Researcher: How does the starting antibody Fv sit on its target, a DUF2507 domain-containing protein from Pontibacillus?

Target: MNDQIAKLFDDFRDIPSSTIGHEILRTKVLPDLLGKEADSILYFIGRNLAKSYPCSSLDEIGTFFGAMGWDHLSLNKEKKNEYQFTLSGDLTAKRLTYETNYCFRLEAGFLAEQISLITNELAECAYTCQPRKKTVDFQVVKQ

Starting design: VH: QVQLQQSRAELARPGASVKMSCKASGYNENQPEVQWVKQRPGQALEWIGYILEQLDFTKNNQKFKDKATLTADKSSSTAYMQLSSLTSDDSAVYYCAREGDDGDYWGQGTTLTVSS VL: DIVLTQSPAILSVTPGDSVSLSCRASQSAENYLHWYQQRSHESPRLLITYADFLQSGIPSRFSGNGSGTDFTLNINSVETEDFGMYFCQQIFSSPYTFGGGTKLEIK

Predicted starting complex, target first:
């Protein structure tokens, strides 16, 4: 685990947080601030976040998702130049019920950059919502 | 049920270009990837490449890198393949396909005939 | 490129026979191998994904097994609608190549 990440976890381990507060920031405050291009901007914000908190392994990425309250991330498939992750949990299930489609571009950008850093090759990440399964699938691709 | 409707058969001259379409309809929010496959009469399937519409990301079989250009229009759920510098070897049926949760979906095929 | 070699090229059987079709990869595709059926003048139809996962709507007489470089499609008690071409495809490494096919025909 990156020393910067481990210190952050230690500093905040015993400090309670509110899911509602984080959700309002994510679904109202950020989109209002970012405007019409919020989805595209969130992707790049996610990539920049990964540069600030680089992970050394796929397992560390999952740990970071948990710490950020982004729900449970698991590696579903790994093949040549492609990774498929599945995001699941109560928060994900709730977000998939919103009338206004929830944007997972922040998480996608974070995954794209983490894979880029781990593999030293440019990666991009797309996502597909699976409301019936209550999951989100992330597909990370490299040339 | 997802359905893929491909554009109609094409007749072209050597050296020309054609652009085929593959339009998705129905309720399917699974894999955004669209694959393209070539099949000459009586022959096996050849993988041309795919496009990941959300990212405008493509992978092409190197054999088709200068032959086939894959694009997409996200707003109409339509993928396109342009074939350039046509020769008689390009005469074939071309299929598009998408993977879904409960199976795959193939278009009906677009037949291209290149005649001199 | 991963080359897929299917054998036999032609398999002549009587309805009711059980058969196995082989697909061998030149290098490991792990379990990223699909099987397709193509009847005359039709689009391909996906039968099996990831070596052994039977697709919805495909009869249970079809099954797949294998991993790495050796894959098998099994058809228990062939029916008349089963005659046609069968292709394997690997989706492990680009280009996502197909095998040359096995023609299943009536004896």
């Amino acid at each position: 685990m990156n020393d910067q990440i481990a210190k952050l976890f230690d500093d905040f381990r015993d400090i309670p947080s509110s899911t509602i507060g984080h959700e309002i920031l994510r679904t109202k405050v950020l989109p209002d601030l970012l405007g019409k291009e919020a989805d595209s901007i969130l992707y790049f914000i996610g990539r920049n976040l990964a540069k600030s908190y680089p992970c050394s392994s796929l397992d560390e990425i999952g740990t970071f998702f948990g710490a950020m309250g982004w729900d449970h991330l698991s590696l579903n498939k790994e093949k040549k130049n492609e990774y498929q992750f599945t995001l699941s949990g109560d928060l994900t299930a709730k977000r998939l019920t919103y009338e206004t489609n929830y944007c997972f571009r922040l998480e996608a950008g974070f995954l794209a950059e983490q894979i880029s850093l781990i593999t030293n090759e440019l990666a991009e990440c797309a996502y597909t919502c699976q409301p019936r399964k209550k999951t989100v699938d992330f597909q990370v691709v490299k040339q | 049920q997802v359905q893929l409707q491909q554009s109609r058969a094409e007749l072209a001259r050597p050296g020309a270009s054609v652009k085929m379409s593959c339009k998705a309809s129905g309720y399917n929010e699974n894999q955004p990837e669209v694959q393209w496959v070539k099949q000459r009469p009586g022959q096996a399937l050849e993988w041309i490449g795919y496009i990941l519409e959300q990212l405008d990301f493509t992978k092409n079989n190197q054999k088709f890198k200068d032959k086939a250009t894959l694009t997409a229009d996200k707003s109409s759920s339509t993928a396109y393949m342009q074939l350039s510098s046509l020769t008689s070897d390009d005469s074939a049926v071309y299929y598009c396909a998408r993977e879904g949760d409960d199976g795959d979906y193939w278009g009906q095929g677009t037949t291209l005939t290149v005649s001199s | 490129d991963i080359v897929l070699t299917q054998s036999p090229a032609i398999l002549s059987v009587t309805p009711g026979d059980s058969v196995s079709l082989s697909c061998r990869a030149s290098q490991s595709a792990e379990n990223y191998l699909h099987w397709y059926q193509q009847r005359s003048h039709e689009s391909p139809r996906l039968l099996i994904t990831y070596a052994d996962f039977l697709q919805s709507g495909i009869p249970s007489r079809f099954s797949g097994n294998g991993s790495g470089t050796d894959f098998t499609l099994n058809i228990n008690s062939v029916e008349t609608e089963d005659f046609g071409m069968y292709f394997c495809q690997q989706i492990f490494s680009s280009p996502y190549t197909f095998g040359g096919g096995t023609k299943l025909e009536i004896k």

Modeller: It lies mainly against the target's strands. Numbering each chain sequentially, CDR-H2 covers target Glu124 to Tyr127 and Val141 to Gln143, while the VL loops meet target Lys77 to Lys80. Every structure and effect here comes from computational prediction, and none is confirmed by experiment.

Researcher: What does VH Glu33Arg + VL Ser93Asp do?

Modeller: Glu33, in CDR-H1, hydrogen-bonds to target Gln139, and Ser93, in CDR-L3, rests against target Lys80. The calculation favors the pair. Arg33 forms a salt bridge with target Glu82, despite the like charge of nearby Lys79, and Asp93 forms one with Lys80. VH Asp102 also pairs with target Arg132. Better charge matching probably helps, though neither replacement can take sole credit. This becomes the parent sequence.

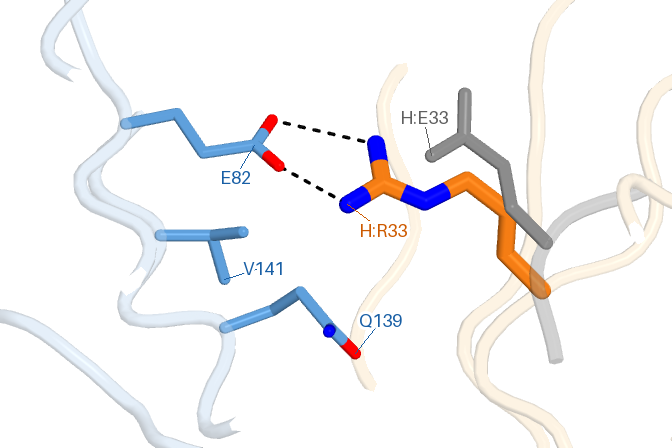
VH Glu33Arg near target Glu82, Gln139 and Val141, with the old side chain gray, the new one orange and target residues blue. These views use one predicted model apiece and draw its polar contacts as dashes; the text goes by what most predictions agree on, which may be fewer bonds.

Researcher: How about VH Asp101Gln + VL Asp93Tyr?

Modeller: In the parent sequence, Asp101 of CDR-H3 makes a salt bridge with target Arg132, as Asp93 does with Lys80. This design scores far below it. Gln101 lies against target Gln130, Tyr93 keeps only uncharged contact with Lys80, and VL Phe92 loses its backbone hydrogen bond to that lysine. Removing two acids that face basic residues may explain the drop.

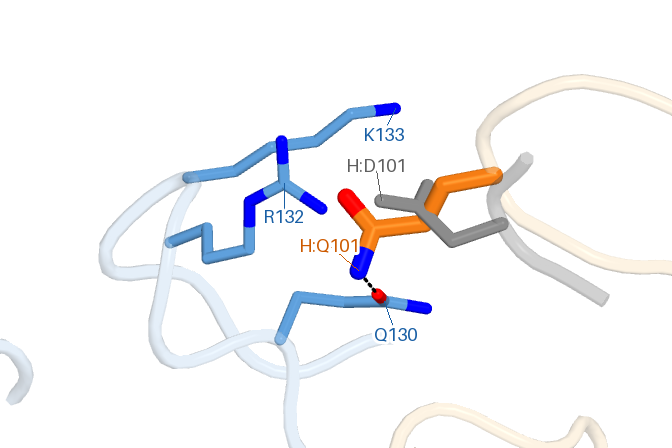
VH Asp101Gln with target Gln130, Arg132 and Lys133.

Researcher: And VL Glu30Lys + VL Phe92Tyr?

Modeller: Glu30, in CDR-L1, only grazes target Glu78. Phe92, in CDR-L3, lies against target Lys79 and bonds backbone to backbone with Lys80. The predicted effect is neutral, so the parent sequence stays. Lys30 remains peripheral, while Tyr92 keeps both interactions and also leans on Lys80. The preserved aromatic ring seems to do the same job.

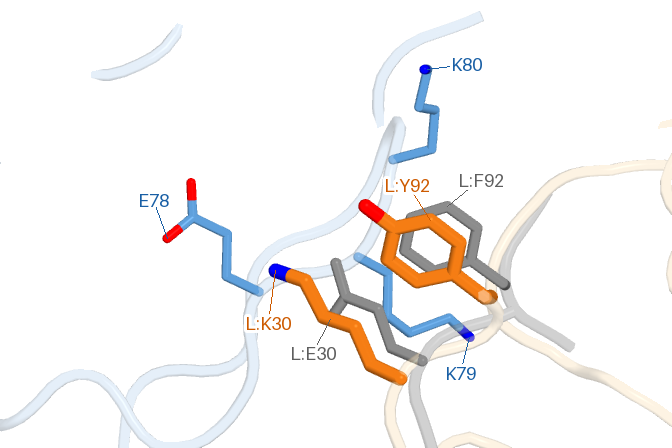
VL Phe92Tyr and VL Glu30Lys with target Glu78, Lys79 and Lys80.

Researcher: What happens with VH Tyr50Gly + VL Tyr32Ala?

Modeller: VH Tyr50, in CDR-H2, brushes target Glu82 and Val141. VL Tyr32, in CDR-L1, contacts target Lys77 and Lys79 and hydrogen-bonds to the Glu78 backbone. The design is strongly disfavored by the calculation. Neither small residue keeps steady contact with the target. Aromatic rings pack well along lysine's hydrocarbon chain, so losing Tyr32 is a plausible cause, but glycine could also unsettle CDR-H2.

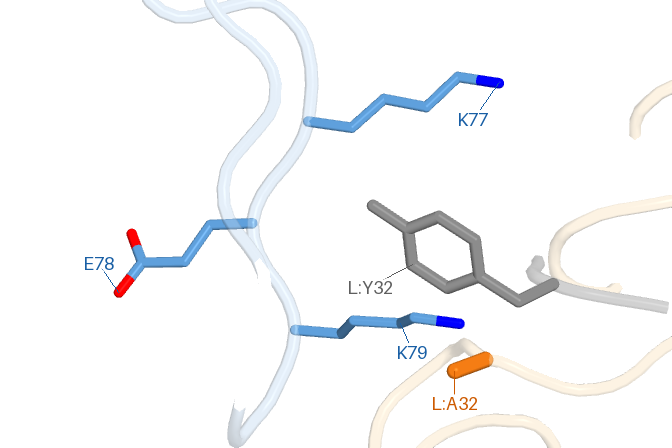
VL Tyr32Ala with target Lys77, Glu78 and Lys79.

Researcher: Where does VH Pro32Gly + VH Asp101Trp land?

Modeller: Pro32, in CDR-H1, sits against target Thr128, and Asp101 pairs with Arg132. The design scores about level with the parent sequence, which is kept. Gly32 hardly reaches Thr128, and Trp101 finds no lasting contact. The Asp101 salt bridge thus looks dispensable, which shifts suspicion for the earlier drop toward VL Asp93Tyr.

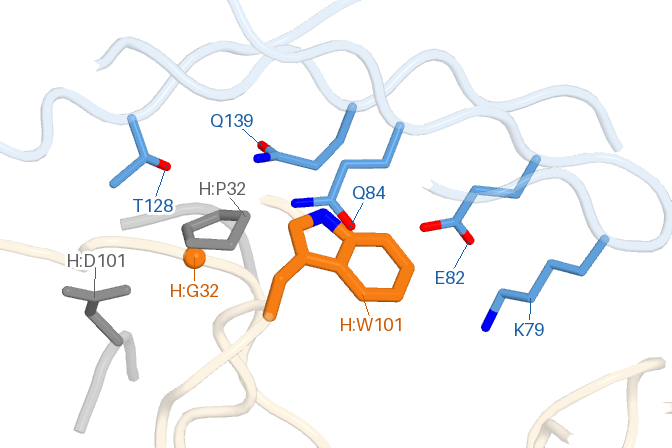
VH Asp101Trp and VH Pro32Gly with target Lys79, Glu82, Gln84, Thr128 and Gln139, the old binder laid onto the new pose.

Researcher: What about VH Gln54Arg + VL Tyr96Ser?

Modeller: Gln54, in CDR-H2, touches target Ala126 and Tyr127 and hydrogen-bonds to the latter's backbone. Tyr96, in CDR-L3, skims target Lys79 and Glu82. The predicted effect is negative. The Fv shifts, Arg54 ends up against the like charge of target Arg105, and Ser96 loses touch. VH Leu55 also leaves target Cys125 and Ala126. Trading a hydrogen bond for repulsion could be responsible, and new CDR-H1 contacts with target Asn101 do not compensate.

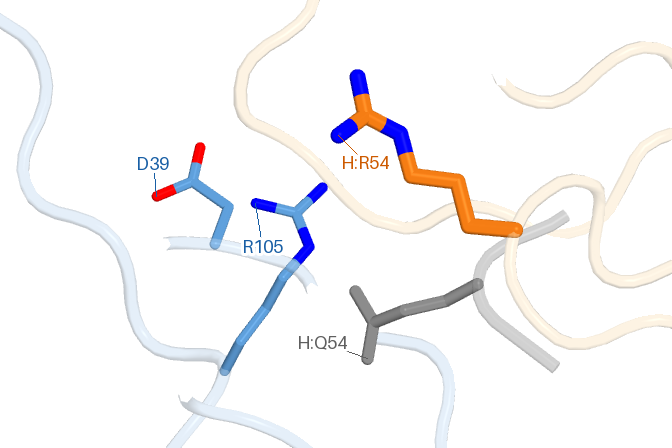
VH Gln54Arg with target Asp39 and Arg105, the old binder laid onto the new pose.

Researcher: How does VH Leu52Ile + VL Tyr50Phe compare?

Modeller: Leu52, in CDR-H2, spans target Ala126 and Val141, and VL Tyr50, in CDR-L2, meets target Lys77. The calculation shows no clear preference, and the parent sequence stands. Ile52 keeps Val141 though not Ala126, and Phe50 still meets Lys77. Hydrophobic bulk apparently suffices at both positions.

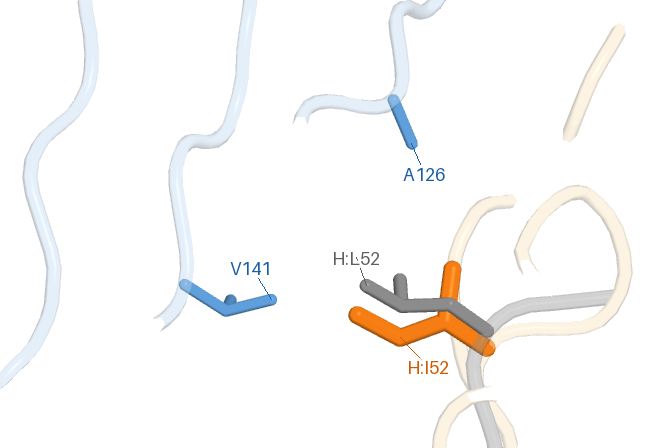
VH Leu52Ile with target Ala126 and Val141.

Researcher: And VH Arg33Gly + VH Phe57Ile?

Modeller: Arg33 holds the salt bridge to target Glu82, while Phe57, in CDR-H2, covers target Glu124, Val141 and Gln143. The predicted effect is strongly negative. Gly33 makes no steady contact, and Ile57 no longer reaches Val141. VH Leu52 loses Val141 too, and VH Thr58 and Lys59 lose contacts with Gln143. The ring may support this whole patch, although the missing salt bridge could matter as much.

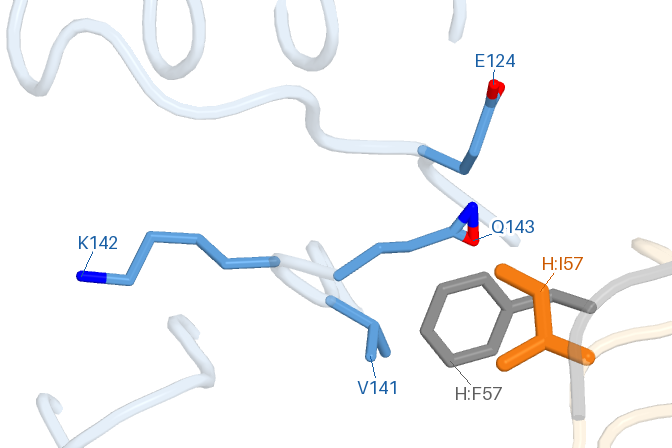
VH Phe57Ile with target Glu124, Val141, Lys142 and Gln143.

Researcher: What comes of VL Tyr50Phe + VL Phe92Thr?

Modeller: Tyr50 rests on target Lys77, and Phe92 engages Lys79 and the Lys80 backbone. This scores far below the parent sequence. The pose moves, leaving Phe50 lightly touching target Asn76 and Gln84. Thr92 keeps Lys79 but loses the backbone bond, and CDR-H2 loses hydrogen bonds to target Lys142 and Gln143. Since Tyr50Phe is tolerated alongside VH Leu52Ile, the threonine is the likelier cause.

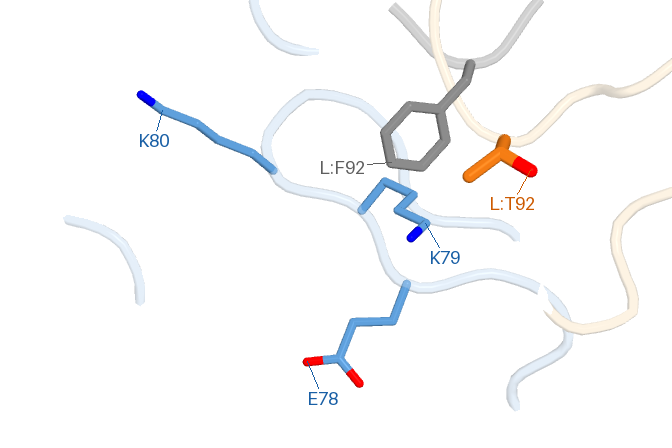
VL Phe92Thr with target Glu78, Lys79 and Lys80.

Researcher: How does VH Pro32Gln + VH Tyr50Thr fare?

Modeller: Pro32 contacts target Thr128, and VH Tyr50 just reaches Glu82 and Val141. The calculation strongly disfavors the design. It yields no reliable placement, so contacts cannot explain the result. Both designs that replace VH Tyr50 fall sharply, hinting at a role in supporting the loops, but each carries another change.

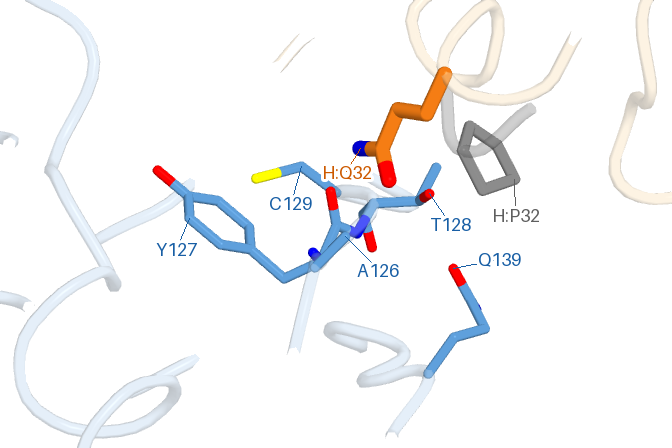
VH Pro32Gln laid onto the parent sequence's pose, with target Ala126, Tyr127, Thr128, Cys129 and Gln139.

Researcher: What about VH Leu52Glu + VL Phe92Ile?

Modeller: Leu52 lies on target Ala126 and Val141, and Phe92 on the Lys79 and Lys80 stretch. The predicted effect is large and negative. The Fv moves, Glu52 keeps only Ala126, and Ile92 makes just glancing contact with the lysines. CDR-H2 again loses its bonds to target Lys142 and Gln143. A charge probably suits the nonpolar patch poorly, and branched isoleucine may be a poor substitute for a flat ring.

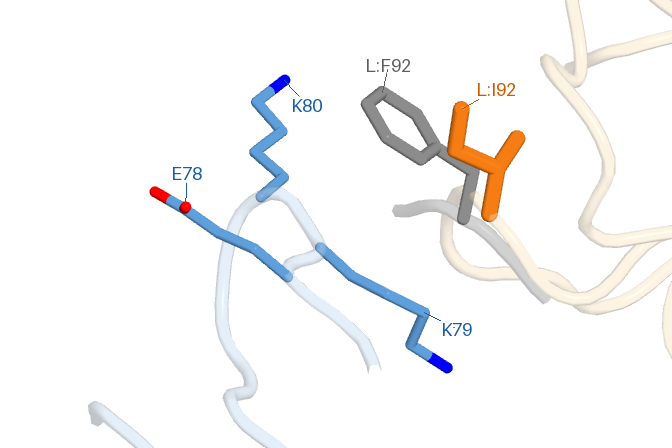
VL Phe92Ile with target Glu78, Lys79 and Lys80.

Researcher: And VH Phe57Asn + VL Tyr32Arg?

Modeller: Phe57 covers target Glu124, Val141 and Gln143, and Tyr32 engages Lys77 through Lys79. The design scores well below the parent sequence, by a large margin. Its position on the target is unresolved, so any reason is tentative. Two well-connected rings disappear, and arginine would bring positive charge toward two lysines.

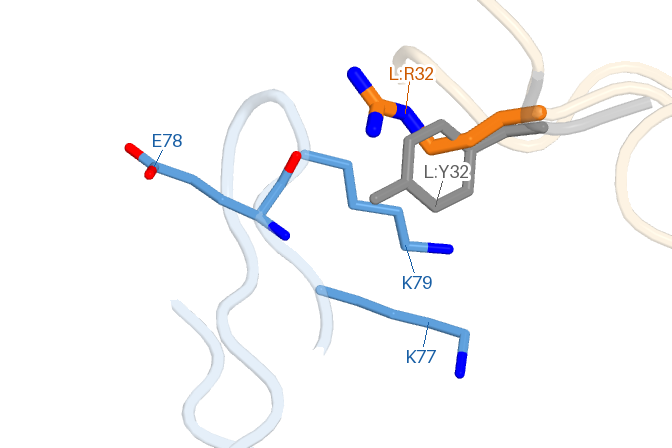
VL Tyr32Arg laid onto the parent sequence's pose, with target Lys77, Glu78 and Lys79.

Researcher: What does VH Asn30Arg + VH Leu55Trp do?

Modeller: Asn30, in CDR-H1, touches target Tyr127. Leu55, in CDR-H2, nestles against target Tyr43, Glu124, Cys125 and Ala126. The pair is heavily disfavored by the calculation. No trustworthy pose emerges. Both side chains grow and might crowd this strand, but there are no contacts to confirm that.

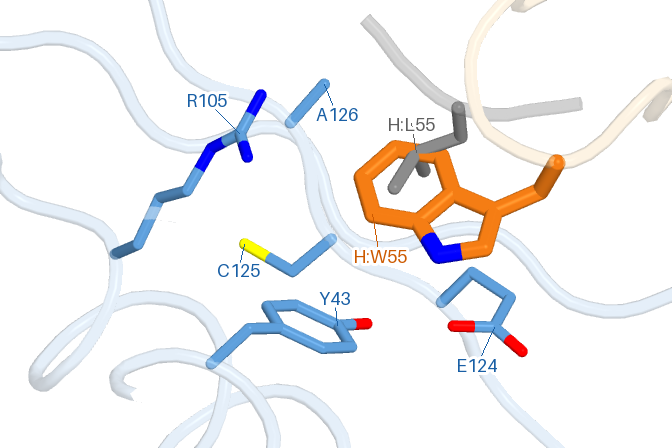
VH Leu55Trp with target Tyr43, Arg105, Glu124, Cys125 and Ala126.

Researcher: How about VH Gln54Pro + VL Phe92Leu?

Modeller: Gln54 contacts target Ala126 and bonds to the Tyr127 backbone, while Phe92 contacts Lys79 and bonds to the Lys80 backbone. The score falls far below that of the parent sequence. Pro54 only brushes target Arg105, and Leu92 scarcely meets the lysines. Both hydrogen bonds vanish, which probably contributes. Of the replacements at VL 92, only aromatic tyrosine preserves that position's bond.

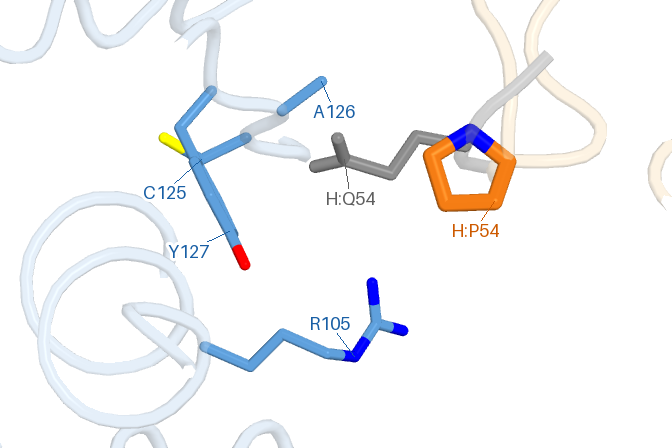
VH Gln54Pro with target Arg105, Cys125, Ala126 and Tyr127.

Researcher: And VH Glu53Pro + VH Leu55Ile?

Modeller: Glu53, in CDR-H2, has no steady target contact, while Leu55 touches target Tyr43 and Glu124 to Ala126. The predicted effect is positive, and this becomes the parent sequence. Pro53 also stays off the target, and Ile55 keeps Glu124 to Ala126 but not Tyr43. VH Asn30 gains contact with target Thr128 and a hydrogen bond to the Cys129 backbone, while VH Asp102 loses its salt bridge. Proline may stiffen the loop, or isoleucine may fit better; the pair does not separate these possibilities.

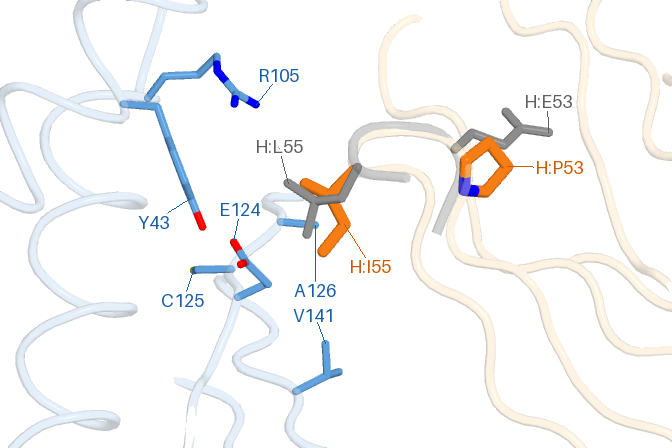
VH Leu55Ile and VH Glu53Pro with target Tyr43, Arg105, Glu124, Cys125, Ala126 and Val141.

Researcher: Which design is best overall?

Modeller: The one carrying VH Glu33Arg + VH Glu53Pro + VH Leu55Ile + VL Ser93Asp. It scores far above the start, with a confidently predicted interface.

Final design: VH: QVQLQQSRAELARPGASVKMSCKASGYNENQPRVQWVKQRPGQALEWIGYILPQIDFTKNNQKFKDKATLTADKSSSTAYMQLSSLTSDDSAVYYCAREGDDGDYWGQGTTLTVSS VL: DIVLTQSPAILSVTPGDSVSLSCRASQSAENYLHWYQQRSHESPRLLITYADFLQSGIPSRFSGNGSGTDFTLNINSVETEDFGMYFCQQIFDSPYTFGGGTKLEIK

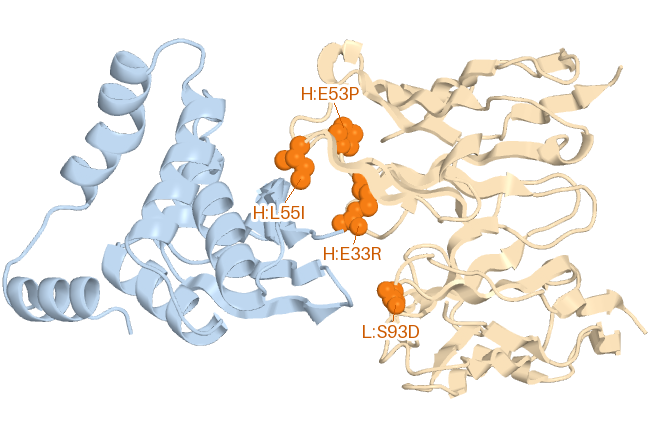
The whole final complex, with the target pale blue, the binder pale orange and side chains that differ from the start as orange spheres.

Researcher: What does this target want from a binder?

Modeller: The predictions favor holding two patches at once, though paired replacements make each position's role an inference. On the VH side, they favor aliphatic residues at 52 and 55 against target Val141 and Glu124 to Ala126, with proline at 53 and an aromatic ring at 57. Asn30, Gln54 and Lys59 supply hydrogen bonds to the target backbone, and Arg33 pairs with target Glu82.

On the VL side, they favor aromatics at 32, 50 and 92 along target Lys77 to Lys80, and an acid at 93 beside Lys80. VL 30, VH 101 and the VL Tyr50 hydroxyl appear flexible choices.

The calculation disfavors designs that remove the rings at VH 50, VH 57, VL 32 or VL 92. It also argues against an acid at VH 52, arginine or proline at VH 54, and enlarging VH 30 and 55 together.